Substitutions in a minibinder against a folate pathway kinase

The target is 2-amino-4-hydroxy-6-hydroxymethyldihydropteridine diphosphokinase, an enzyme of folate biosynthesis, from a Bacillota bacterium. Its site consists of a stretch of loop and strand, together with a few neighbouring residues from elsewhere in the chain.

Target sequence: MEILIGLGGNLGDRARYLAEAVSYLKDMMAVTSQSDIYESEPWGYMHQPRFLNAVVQAETDLEPLGILDLLKSFEINAGRQEIFRYGPRVIDLDLLAYGDWVFQSCRLTLPHPRMHERLFVLQPLCDFRPDWRHPILGKTARTLCDALLQDTPEAARPWQR

Starting minibinder, 81 residues: PPPRRTQIGDYMVEIRRDGDRAGVIVARATREGEPLATVEPPASWLDKQVRKTDLRDPAALGRFSLEIQLILLAYSRLTGQ

Structure prediction before any mutation:
């Protein structure tokens, strides 16, 4: 099954945590595509660290909740390392899509319920799958991204070291 | 057509074909009337899983979440697979 996973964080060494998350995903599944890293402004203009985001595409035999458990395991382990020194978890991993499935339970909603509202998801996704079609909205990632860019002046930017 | 349904323990599972997306199955599970999950996979995926999984073996089913176990069992019963 082909899946999309969103990666994000705005605390600590963001680029390192994203790289570790990608390495973990490569150990657990066949990562087939990876976006550039994007930087976006936080909501609320309060001098917070900017977010880094990426999207990966992978192949897996796991069902959606099995993937969710893998993603949550990594988030907890990353937080455990930082809790040993610094406290709370600094990385979020989101299951964005599982093929063209629509899935709804108390633990998981697919496609991710807000991905079509998030430039920090749609811009990276368009790096490698601009033709990805949202199974509920019936629109491509490109179409969703372009529509949102018309309404939002603060697009995510490719990360430059 | 009306959804087909089957009872599995405390759970009711209803299955229908999606009217808009060809080859998509809409499966809805409830526990004693309370919503548990809605899963809308391709029929081809369900057909494959039912063929390659011994649904009578608890260890084989135990690889899946409860929601998916119910959907596979219901799909197998209601399609005669």
């Amino acid at each position: 099954m082909e899946i999309l996973i969103g990666l994000g964080g705005n605390l600590g060494d963001r680029a390192r945590y994203l790289a570790e998350a990608v390495s973990y995903l490569k150990d657990m599944m066949a990562v087939t595509s990876q976006s550039d890293i994007y930087e976006s402004e936080p909501w609320g203009y309060m001098h917070q660290p900017r977010f880094l985001n990426a999207v990966v595409q992978a192949e897996t035999d796991l069902e959606p909740l099995g993937i969710l458990d893998l993603l949550k395991s990594f988030e907890i382990n990353a937080g455990r390392q930082e809790i040993f020194r610094y406290g709370p978890r600094v990385i979020d991993l989101d299951l964005l899509a599982y093929g063209d499935w629509v899935f709804q339970s108390c633990r998981l909603t697919l496609p991710h319920p807000r991905m079509h509202e998030r430039l920090f998801v749609l811009q990276p996704l368009c790096d490698f799958r601009p033709d990805w079609r949202h199974p509920i909205l019936g629109k491509t990632a490109r179409t969703l991204c372009d529509a949102l860019l018309q309404d939002t002046p603060e697009a995510a930017r490719p990360w430059q070291r | 057509p009306p959804p087909r349904r089957t009872q599995i323990g405390d759970y009711m599972v209803e299955i229908r074909r999606d009217g808009d997306r060809a080859g998509v199955i809409v499966a809805r599970a409830t526990r004693e009337g309370e919503p548990l999950a809605t899963v809308e996979p391709p029929a081809s995926w369900l057909d494959k899983q039912v063929r390659k999984t011994d649904l009578r073996d608890p260890a084989a089913l135990g690889r899946f979440s409860l929601e998916i176990q119910l959907i596979l069992l219901a799909y197998s019963r209601l399609t005669g697979q």

The main stretch runs from target Asp100 to Cys106 and includes the aromatic Trp101 and Phe103, with Glu63 and Leu65 nearby. The starting binder laid its fourth strand and the following loop along this stretch, while its first helix reached Trp101 and the start of its third helix reached Glu63. All structures and outcomes below were computed, and none was checked by experiment. Substitutions always refer to the binder, and each variant was built on and compared with the current lead, initially the starting design.

1. P41Y+W45D changed a loop proline and a tryptophan in the first helix, both of which rested against target Trp101. The pair was predicted to diminish binding sharply, and the variant could not be placed reliably on the target. Trading a large ring for a small, charged aspartate probably removed nonpolar cover from Trp101, although the tyrosine may have contributed too.

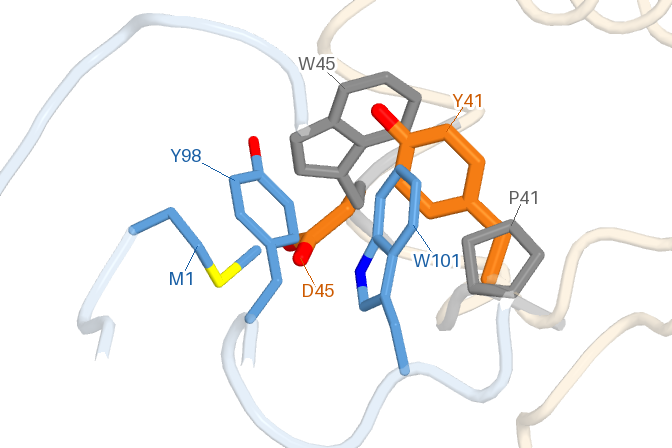
P41Y+W45D laid onto the earlier pose near target Met1, Tyr98 and Trp101, with old side chains in gray, new ones in orange and target residues in blue. Only one of the repeated predictions is pictured each time, with dashes for its possible hydrogen bonds; the text follows the consensus of the predictions, so the two can differ.

2. E40Y+E67A replaced two glutamates. Binder Glu40, in the loop, lay against target Val102 and hydrogen bonded to it backbone to backbone, while Glu67, in the third helix, only grazed target Leu65 and Ser105. A large drop in binding was predicted, with no dependable bound arrangement. A bulky ring might sit badly beside the paired backbones, but the two effects could not be separated.

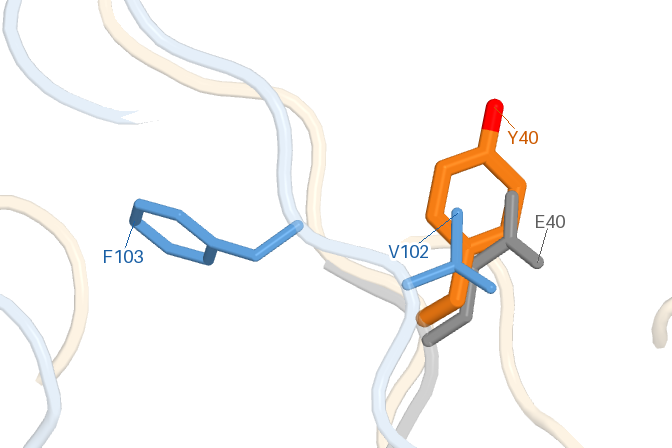
E40Y beside target Val102 and Phe103.

3. W45L changed only the helix tryptophan that leaned on target Trp101. This was predicted to diminish binding greatly, and the binder's position became uncertain. Leucine is hydrophobic too, so nonpolar character alone seemed insufficient. The broad indole ring may have been needed to cover Trp101 or to support the binder's own fold.

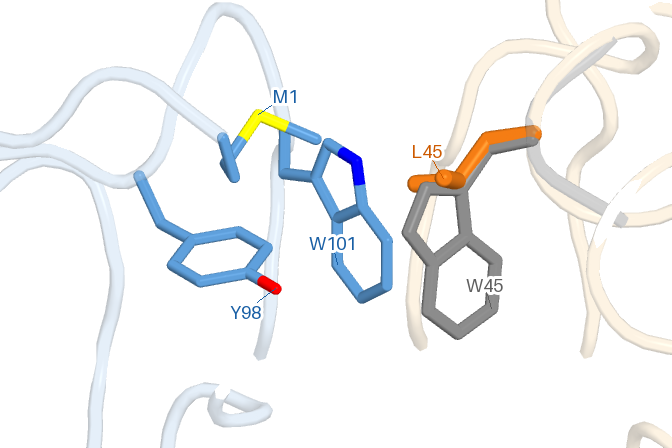
W45L laid onto the earlier pose, with target Met1, Tyr98 and Trp101.

4. R21Y altered an arginine in the third strand that made only glancing contact with target Asp100, Val102 and Pro135. Predicted binding fell steeply, and no trustworthy complex emerged. Such light contacts did not explain so large a loss, though a positive charge near Asp100 may have helped even without a close pairing.

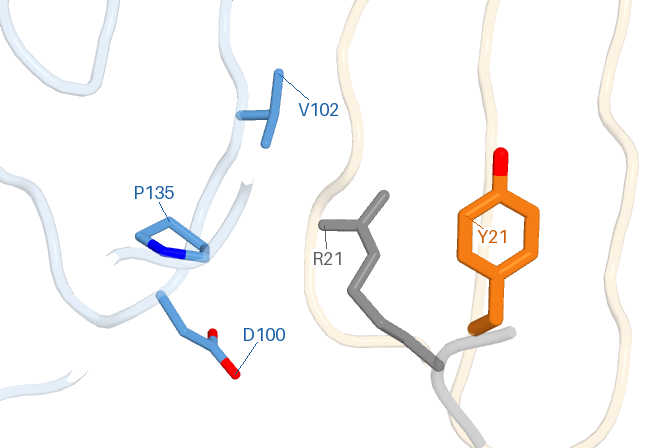
R21Y laid onto the earlier pose, with target Asp100, Val102 and Pro135.

5. E40N put a shorter, neutral amide in place of the loop glutamate whose backbone paired with target Val102. It was predicted to boost binding greatly, and the variant became the current lead. Asn40 kept the backbone pairing and the packing, and its side chain added a hydrogen bond to the Val102 backbone. Binder Arg21 also formed a salt bridge with target Asp100. Asparagine is well suited to bonding with an exposed backbone edge, and removing a negative charge may have freed Arg21 to engage Asp100.

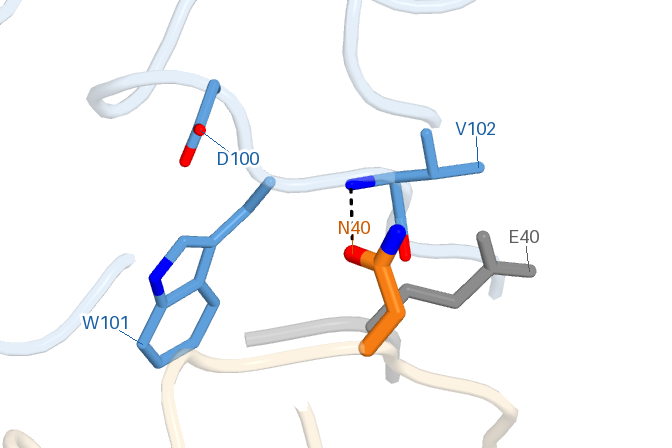
E40N with target Asp100, Trp101 and Val102.

6. P41M exchanged the loop proline touching target Trp101 for a flexible, nonpolar methionine. Predicted binding was essentially unchanged, so the current lead kept Pro41. Met41 still contacted Trp101. Binder Asn40 lost its side-chain bond to target Val102, while binder Arg21 gained a hydrogen bond to the Asp100 backbone and binder Trp45 reached target Glu63. These shifts may have cancelled out, and the proline ring itself appeared dispensable.

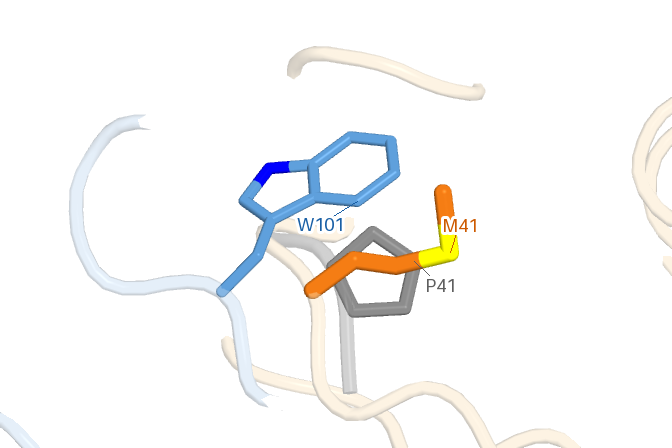
P41M next to target Trp101.

7. E67P introduced proline into the third helix, at a glutamate that just brushed target Leu65. The substitution was predicted to diminish binding severely. Pro67 made firmer contact with Leu65, and binder Arg21 bonded to the target Asp100 backbone, but binder Asn40 lost its side-chain bond to Val102. Variant 6 had tolerated that same loss, so the contacts were an incomplete explanation. Proline restricts the backbone and lacks an amide hydrogen, which may have strained the helix.

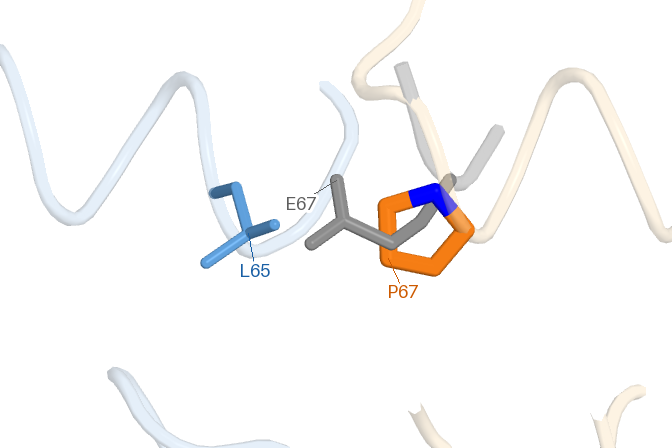
E67P next to target Leu65.

8. T38I changed a fourth-strand threonine whose backbone hydrogen bonded to that of target Gln104. Modelled binding dropped heavily, leaving the docking unresolved. Isoleucine has the same backbone groups and also favors strands, so the old contact did not account for this. The lost hydroxyl or the added nonpolar bulk may have mattered.

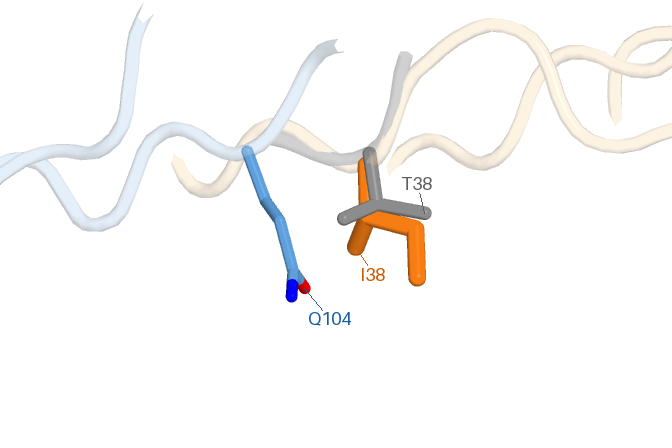
T38I beside target Gln104.

9. I68M replaced the third-helix isoleucine that sat against target Glu63. A large loss of binding was predicted. Met68 nevertheless kept that contact and extended to target Trp101, and binder Arg21 gained a hydrogen bond to the Asp100 backbone. The contacts offered no explanation, and the variant showed that touching more of the target need not make a design better.

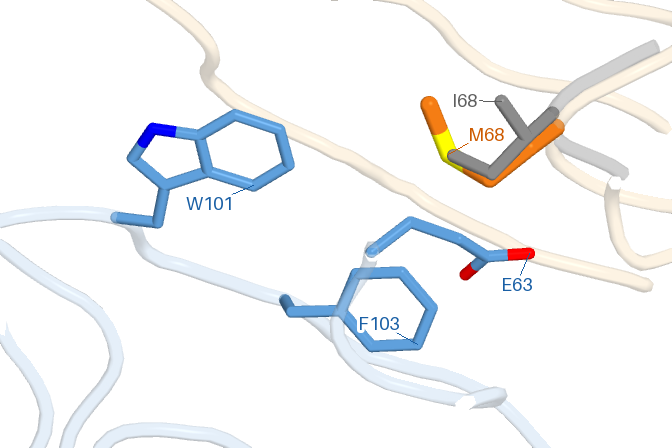
I68M with target Glu63, Trp101 and Phe103.

10. A37L+I68M combined that methionine, again replacing the isoleucine against target Glu63, with a change at a fourth-strand alanine that only skimmed target Gln104 and Ser105. Together they were predicted to boost binding, and both were carried into the new current lead. Leu37 packed against target Phe103, while Met68 contacted Glu63 without reaching Trp101. Since I68M alone had fared badly, the comparison with variant 9 pointed to the leucine, which probably supplied a hydrophobic contact that alanine was too short to make. A37L was never tested alongside Ile68, so whether the methionine helped in this pairing remained unknown.

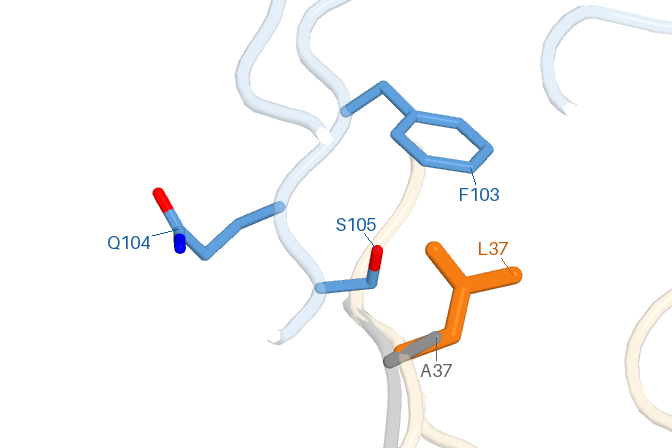
A37L with target Phe103, Gln104 and Ser105.

11. L37Y+M68H put rings at both of those positions, replacing the leucine against target Phe103 and the methionine against target Glu63. This combination was predicted to diminish binding drastically, and the binder had no well-defined placement. Stiffer, more polar side chains may have fitted poorly around Phe103, but neither substitution could be singled out.

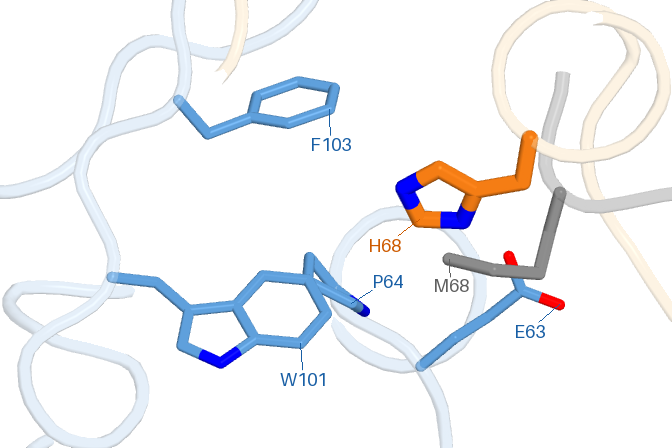
M68H with target Glu63, Pro64, Trp101 and Phe103.

12. N40F replaced the loop asparagine that bonded to the target Val102 backbone through both its main chain and its side chain. The prediction was for much weaker binding. Phe40 retained the backbone pairing and still lay against Val102, but its ring could not form the amide's hydrogen bond. Together with variant 5, and less directly the tyrosine in variant 2, this suggested a preference for a compact, neutral, polar side chain here.

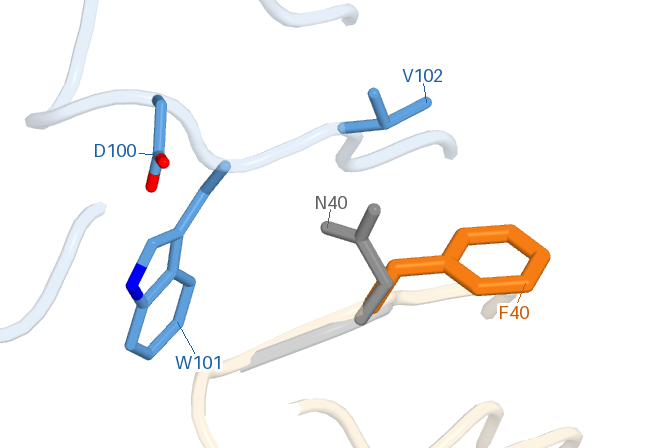
N40F with target Asp100, Trp101 and Val102.

13. L36Y+P42L altered a fourth-strand leucine on the fringe of target Gln104, Ser105 and Cys106, and a loop proline that pressed against target Trp101. The variant was predicted to diminish binding, though not drastically. Tyr36 stayed just as peripheral, and Leu42 made only faint contact with Trp101. Binder Glu67 settled against target Leu65 and binder Met68 reached Trp101, apparently without compensating. Looser packing at position 42 was a plausible cause, although it was not tested alone.

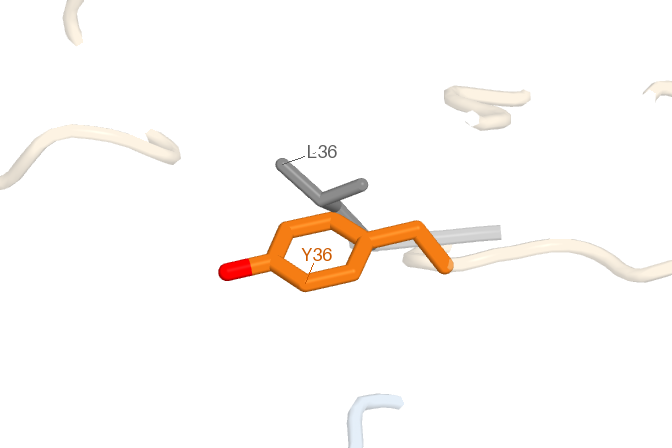
L36Y, with no target residue close enough to be drawn.

14. R21N+W45F changed the arginine that formed a salt bridge with target Asp100 and the tryptophan against target Trp101. Binding was predicted to diminish by a wide margin. Asn21 had no lasting contact with the target, whereas Phe45 still met Trp101, and binder Glu67 gained contact with target Leu65. The missing salt bridge and the smaller ring could each have been costly, which would agree with variants 3 and 4.

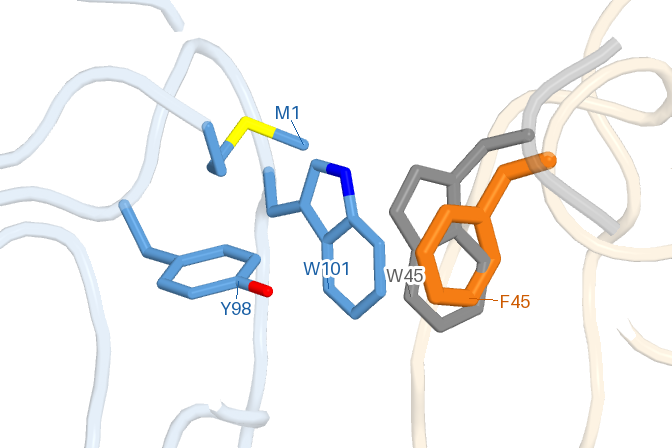
W45F with target Met1, Tyr98 and Trp101.

15. L37R placed a long, charged side chain where leucine had covered target Phe103. It was predicted to diminish binding strongly. The binder shifted, and Arg37 only brushed target Cys106. Binder Arg21 left Asp100 for Val102 and binder Asn40 reached Phe103, while binder Thr38 lost its backbone bond with Gln104 and binder Val39 came away from Trp101. A charge was probably unwelcome beside the phenyl ring, and accommodating it seemed to disrupt the strand pairing.

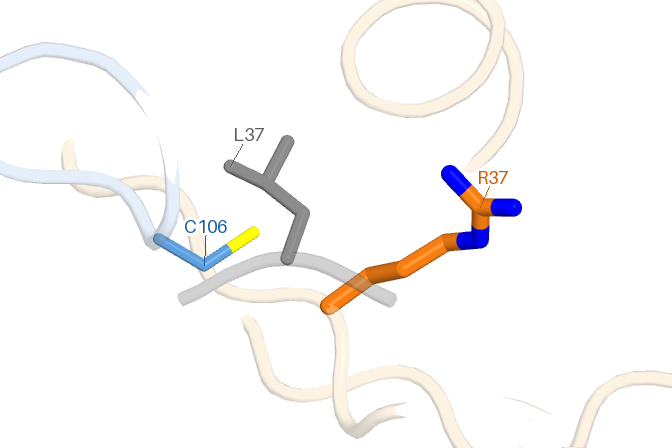
L37R near target Cys106, with the old binder laid onto the new pose.

The best design overall was variant 10, which carried A37L+E40N+I68M. It had a confidently modelled interface and was predicted to bind far better than the starting design.

Final minibinder: PPPRRTQIGDYMVEIRRDGDRAGVIVARATREGEPLLTVNPPASWLDKQVRKTDLRDPAALGRFSLEMQLILLAYSRLTGQ

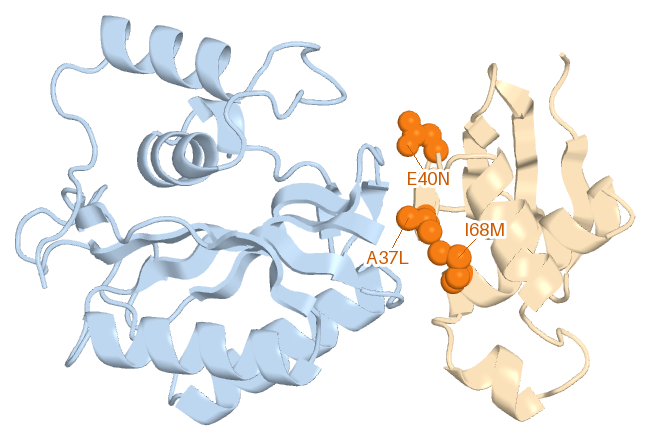
The whole final complex, with the target in pale blue, the binder in pale orange and the side chains that differ from the start as orange spheres.

For this target, the predictions favored a binder that paired its backbone with target Val102 and Gln104 and covered target Trp101 and Phe103 with nonpolar side chains. Binder Thr38 and Asn40 carried the pairing, with the small amide at 40 adding its own hydrogen bond. Binder Leu37 and Val39 covered Phe103, while Val39, Pro41, Pro42 and the large ring of Trp45 surrounded Trp101, and position 41 also accepted methionine. At the edges, binder Arg21 supplied a positive charge for target Asp100, and binder Ser65 hydrogen bonded to target Glu63. Methionine at 68 was supported only in combination with Leu37. The predictions argued against a charge at 37, isoleucine at 38, an acidic or aromatic side chain at 40, proline at 67, and replacing Arg21 or shrinking Trp45.